User: The target is the bacterial ferric uptake regulation protein, which controls genes involved in iron uptake. Where does my 94-residue minibinder sit on it?

Target sequence: MKRLTRQRTEILRVIDEAQRPLSPQEILEAGRAAIPSLSIATIYRNLRDLQQDGMIQAVALPGDSPRYESRHAHAHHHHHFQCSKCQRVFDIHGCPGSLEGMEVPEGFMVEHHEVTLYGVCAECTRKVSGA

Starting binder: GFEVDIDVDKNGNVYVDIYDKDTDDEASAYLSADGKEVYVDFGDDNYVYAAREDNGIYMETNLPPEEYEEALDAVVSLARRVKASLGLPFSFKR

Reply: The site includes a helical surface, where the target's I40, A41 and Y44 lie among Q25, R32, R45 and R48, and a loop running from G63 to P66. The binder covers it with beta strands bearing tyrosines and acidic side chains. All structures here, and all verdicts on whether binding rises, falls or holds, are computed rather than measured.

User: Is binding gained or reduced with Y15E/V16L/E53K in the binder?

Reply: Reduced, by prediction. The binder's Y15, on strand 2, lies against the target's A41, Y44 and R45 and hydrogen-bonds to R48, while binder residues V16 and E53 only graze the site. The variant has no reliable bound pose. Losing the ring is a plausible cause, though the mutations are not tested separately.

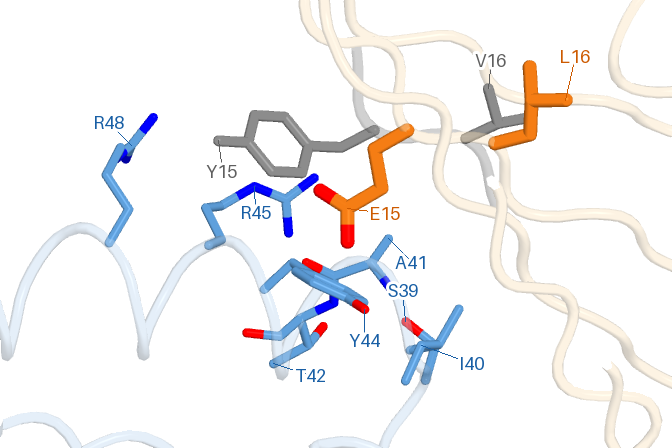
Y15E/V16L is overlaid on the earlier pose near target residues A41, Y44, R45 and R48, with old side chains gray, new ones orange and target residues blue. Only one of the repeated predictions is pictured each time, with dashes for its possible hydrogen bonds; the description keeps to bonds found in a majority of the models.

User: Does the binder bind the target better with D9Y/V16Y?

Reply: No, it is predicted to bind worse. The binder's D9, on strand 1, forms a salt bridge with the target's R48, which neutral tyrosine cannot do. Extra bulk at binder position 16 might also disturb the fold, but the variant's placement is too uncertain to tell.

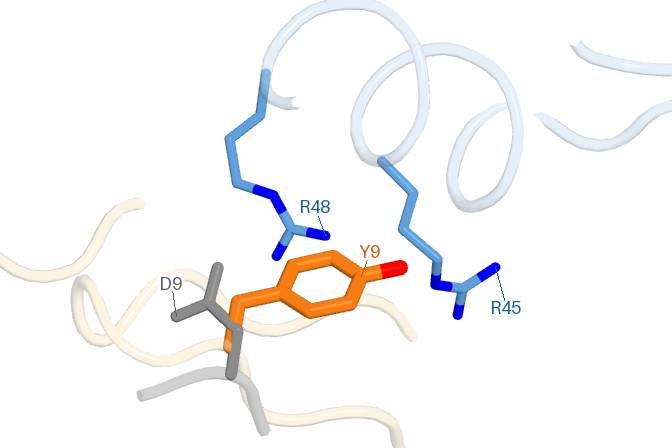
D9Y is overlaid on the earlier pose beside the target's R45 and R48.

User: Does the D17N/Y47K/Y58F variant outperform the current lead at binding?

Reply: No, it is predicted to underperform the starting design, which still leads. There, binder D17 hydrogen-bonds to target S39, binder Y47 rests on target Q25, and binder Y58 covers target G63 and D64, hydrogen-bonding to the latter. The mutations remove a charge, a ring and a hydroxyl together, and no dependable structure shows which loss matters.

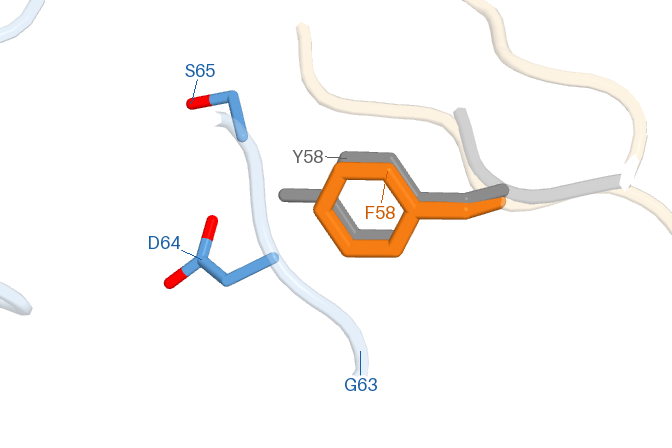
Y58F is placed on the earlier pose near the target's G63, D64 and S65.

User: True or false: Y30W/Y49V strengthens binding to the target.

Reply: False; modelled binding gets weaker. The binder's Y30, on strand 3, meets the target's Y44, and the binder's Y49, on strand 5, meets the target's S65. Tryptophan may be too large for the first spot or valine too short for the second, although the new contacts cannot be established.

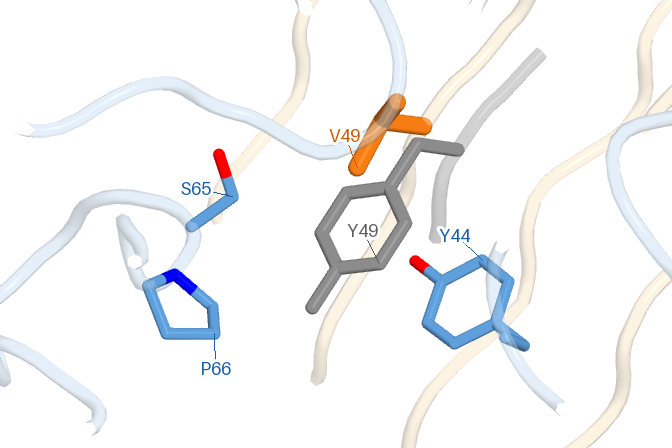
Y49V is laid onto the earlier pose with the target's Y44, S65 and P66.

User: Does V16A reduce the binder's affinity for the target?

Reply: Yes, it reduces predicted affinity. The binder's V16 only brushes the target's A41, so contacts don't explain why the variant lacks a clear pose. Valine suits beta strands and may support the binder's own structure. If so, replacing it with leucine or tyrosine could have contributed to the earlier losses too.

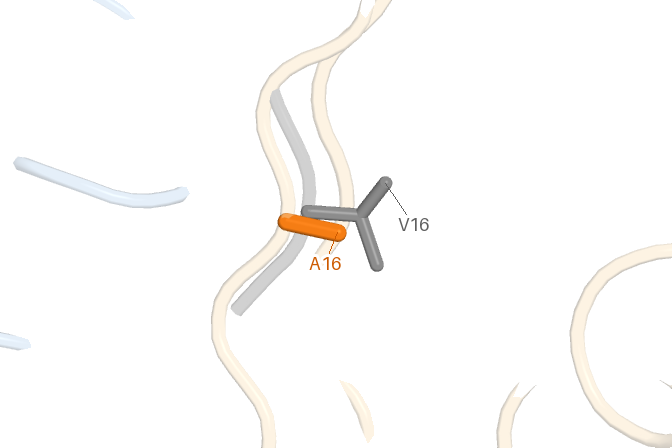
V16A is shown with no target residue close enough to draw.

User: Is binding gained or reduced with Y47A?

Reply: Reduced, according to the prediction. Alanine removes the strand 5 ring that leans on the target's Q25, and the binder no longer settles convincingly on the site. Because this mutation comes alone, it suggests that the tyrosine matters, whether for that contact or for the sheet around it.

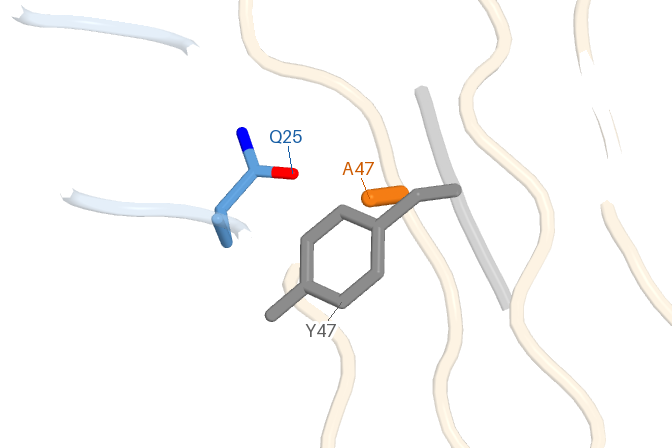
Y47A is superimposed on the earlier pose beside the target's Q25.

User: Does the binder bind better with S28Y/D41E/Y58G?

Reply: No, computed binding is worse. The binder's small S28 touches target S39 and hydrogen-bonds to the backbone of target I40, while binder D41 pairs with target R32. Larger side chains could crowd this area, and glycine at binder position 58 removes the ring facing the target loop. Without a trustworthy pose, these remain possibilities.

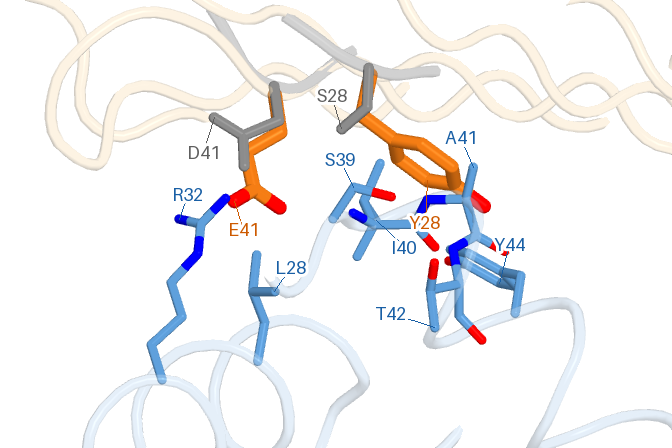
S28Y/D41E is overlaid on the earlier pose near the target's R32, S39, I40 and A41.

User: Does D17A/Y39F outperform the current lead?

Reply: No, it underperforms in predicted binding. The binder's Y39, on strand 4, nestles against the target's Q25, I40 and Y44 and hydrogen-bonds to Q25. Phenylalanine keeps the ring without the hydroxyl, and D17A removes the group that bonds to target S39. Either polar loss could matter, but the variant's arrangement is unresolved.

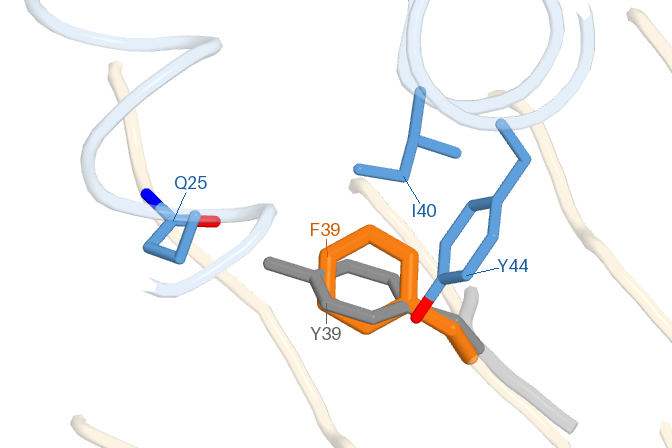
Y39F is set on the earlier pose among the target's Q25, I40 and Y44.

User: True or false: A29L/A51F/Y58K strengthens binding.

Reply: True, predicted binding improves greatly, and this becomes the current lead. The binder's A51, on strand 5, has no steady contact, whereas F51 lies against the target's D64 and S65. On strand 6, K58 replaces the tyrosine's hydrogen bond to target D64 with a salt bridge. Binder L29, like the alanine before it, hardly reaches target I40 and A41.

Elsewhere, binder E53 now rests on target G63, and binder S28 loses its packing against target S39. Fuller coverage of the loop and a complementary charge are likely reasons for the gain, though no mutation can take sole credit.

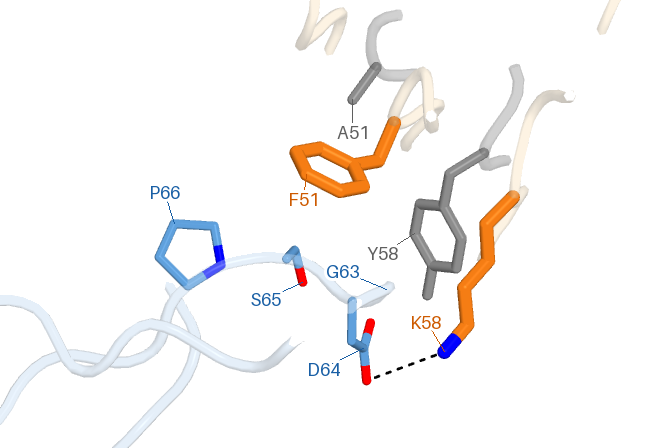
A51F/Y58K is shown with the target's G63, D64, S65 and P66.

User: Does L29W/Y39K reduce the binder's affinity?

Reply: Yes, expected affinity falls sharply. Lysine removes the binder ring that fits against the target's Q25, I40 and Y44, and brings positive charge toward an arginine-rich surface. Tryptophan at binder position 29, which has little target contact, may strain the fold. No credible pose emerges to distinguish these explanations.

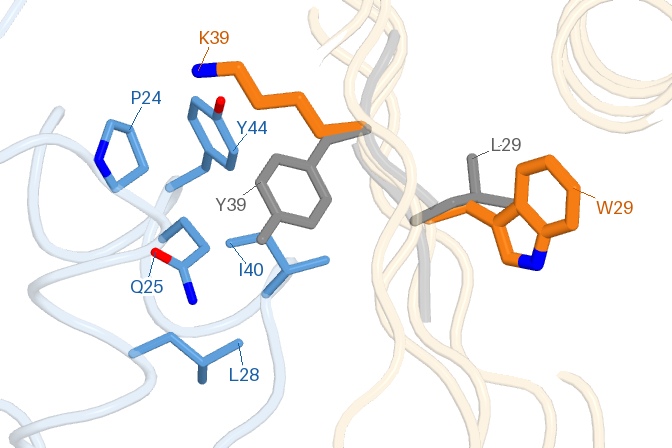
L29W/Y39K is laid onto the earlier pose near the target's Q25, I40 and Y44.

User: Is binding gained or reduced with D17G/E37I?

Reply: Greatly reduced in the prediction. In the current lead, binder D17 hydrogen-bonds to target S39 and also forms a salt bridge with target R45, while binder E37 only skims target Y44 and P66. Glycine gives up the aspartate's interactions and may loosen strand 2. The variant cannot be placed reliably, and E37I may share the blame.

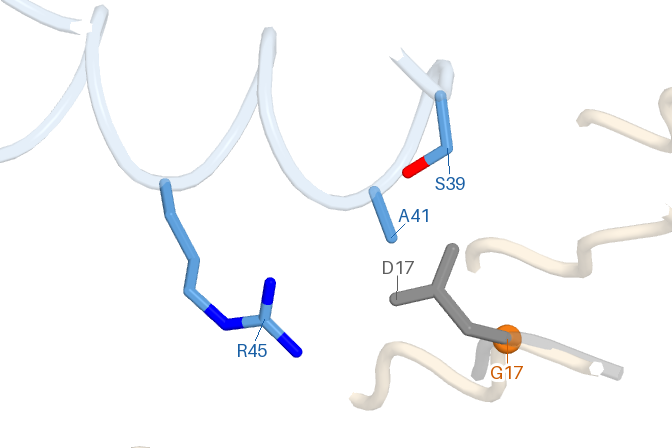
D17G is overlaid on the earlier pose beside the target's S39, A41 and R45.

User: Does the binder bind better with D41E alone?

Reply: No, it is predicted to bind worse. Glutamate, on strand 4, keeps the salt bridge to the target's R32 but trades packing against target I40 for a hydrogen bond to its backbone. The hydrogen bond from binder S28 shifts from the backbone of target I40 to that of A41. Since the charge is unchanged, the extra length seems to upset a close fit.

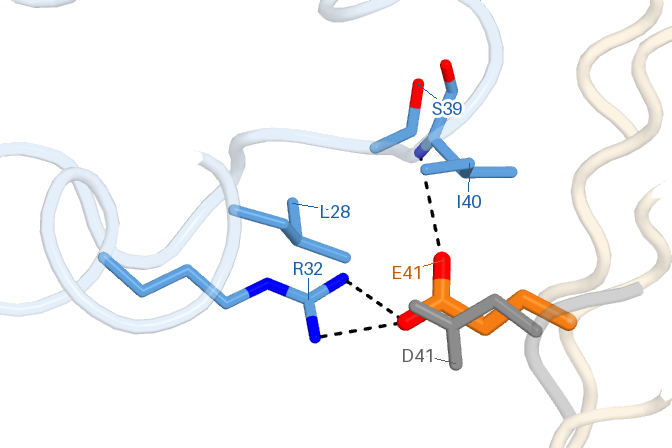
D41E is shown with the target's L28, R32, S39 and I40.

User: Does the Y15L variant outperform the current lead?

Reply: No, its computed binding is far poorer. Leucine is hydrophobic, but it lacks tyrosine's flat face for the target's A41, Y44 and R45 and its hydroxyl for R48, and no convincing complex results. Together with the round containing Y15E, this suggests that the position needs the ring, the hydroxyl or both.

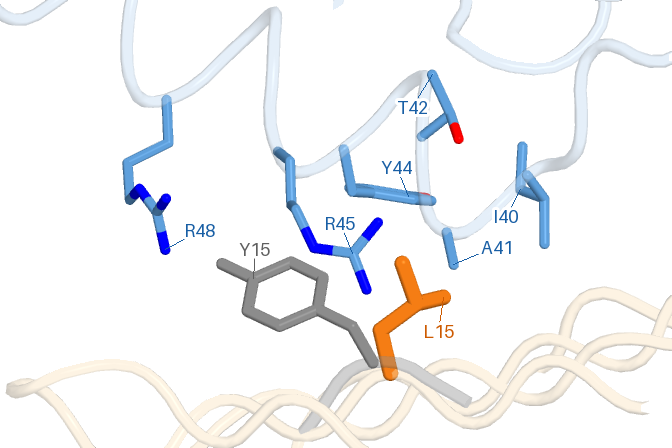
Y15L is placed on the earlier pose among the target's A41, Y44, R45 and R48.

User: True or false: D7E strengthens binding to the target.

Reply: True, modelled binding improves, and D7E joins the current lead. On strand 1, aspartate forms a salt bridge with the target's R45, whereas glutamate pairs with both R45 and R48. The binder's Y15 also gains packing against target R48. The added reach apparently helps here, although the same swap is unfavorable at binder position 41.

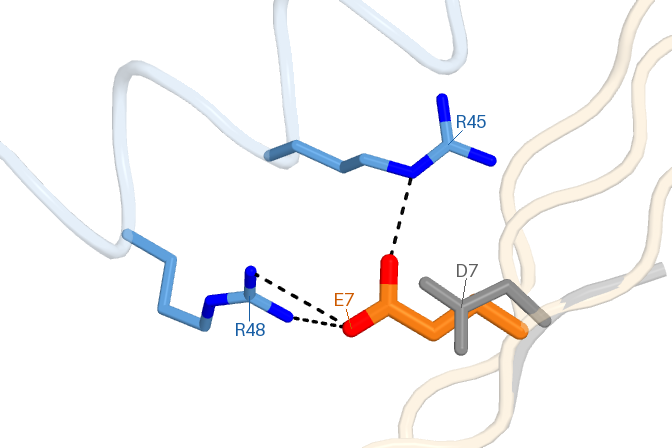
D7E is shown beside the target's R45 and R48.

User: Does L29A/E53L reduce the binder's affinity?

Reply: No, it raises predicted affinity, and both mutations carry forward. Binder position 29 returns to alanine and stays marginal to the interface. On strand 5, E53 contacts the target's G63, while L53 covers both G63 and D64. Removing a negative charge near target D64 plausibly helps, though this round does not isolate it.

Binder E37 also gains packing against target Y44, and binder K58 gains a hydrogen bond to target S65 while coming near the like-charged target R67.

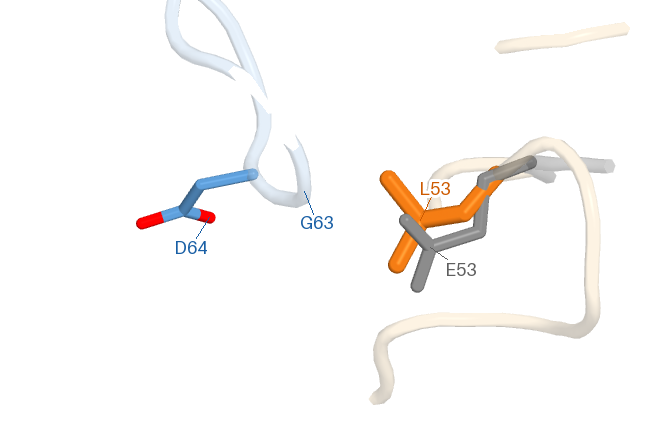
E53L is shown beside the target's G63 and D64.

User: Is binding gained or reduced with E7D/F51A/L53E?

Reply: Predicted binding is greatly reduced, so the current lead stands. These mutations shorten the acid that reaches the target's R45 and R48, remove the ring lying on its D64, S65 and P66, and restore a negative charge near its D64. The variant has no well-defined pose. The loss fits the earlier gains, but each mutation's share is unknown.

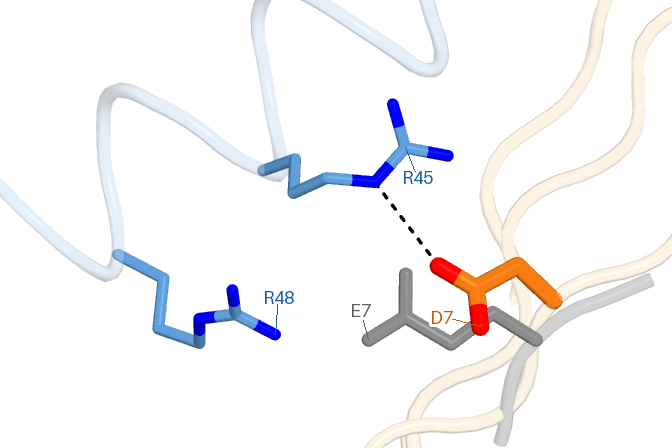
E7D is overlaid on the earlier pose near the target's R45 and R48.

User: Which design is best overall?

Reply: The one carrying D7E/A51F/E53L/Y58K. It is predicted to bind far better than the start, and its interface is modelled with confidence.

Final binder: GFEVDIEVDKNGNVYVDIYDKDTDDEASAYLSADGKEVYVDFGDDNYVYAFRLDNGIKMETNLPPEEYEEALDAVVSLARRVKASLGLPFSFKR

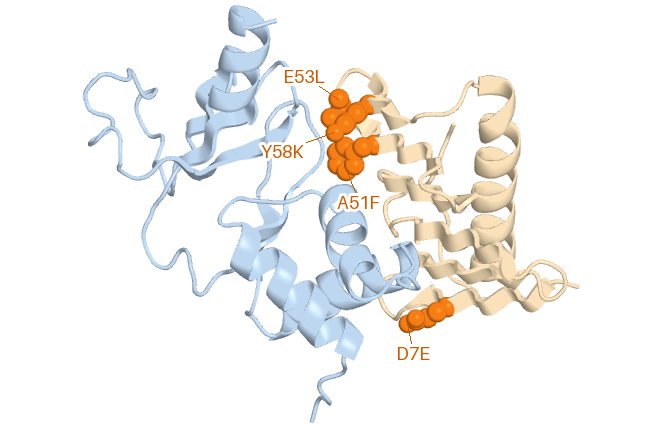
The whole final complex shows the target in pale blue and the binder in pale orange, with side chains that differ from the start as orange spheres.

User: What does this target want from a binder?

Reply: The predictions favor acids facing the target's arginines: binder E7, D9 and D17 for target R45 and R48, and binder D41 for target R32. Length matters, with glutamate preferred at position 7 and aspartate at 41. They also favor binder tyrosines at 15, 30, 39 and 47, covering the target's Q25, I40, A41 and Y44, with the most direct evidence for Y15 and Y47.

At the target's G63 to P66 loop, the favored binder combination is aromatic Y49 and F51, nonpolar L53, and a positive K58 to pair with target D64. The predictions argue against stripping interface rings, dropping the acids that meet arginines, or placing negative charge near target D64. They also caution against replacing binder V16, which appears to matter despite scarcely meeting the target.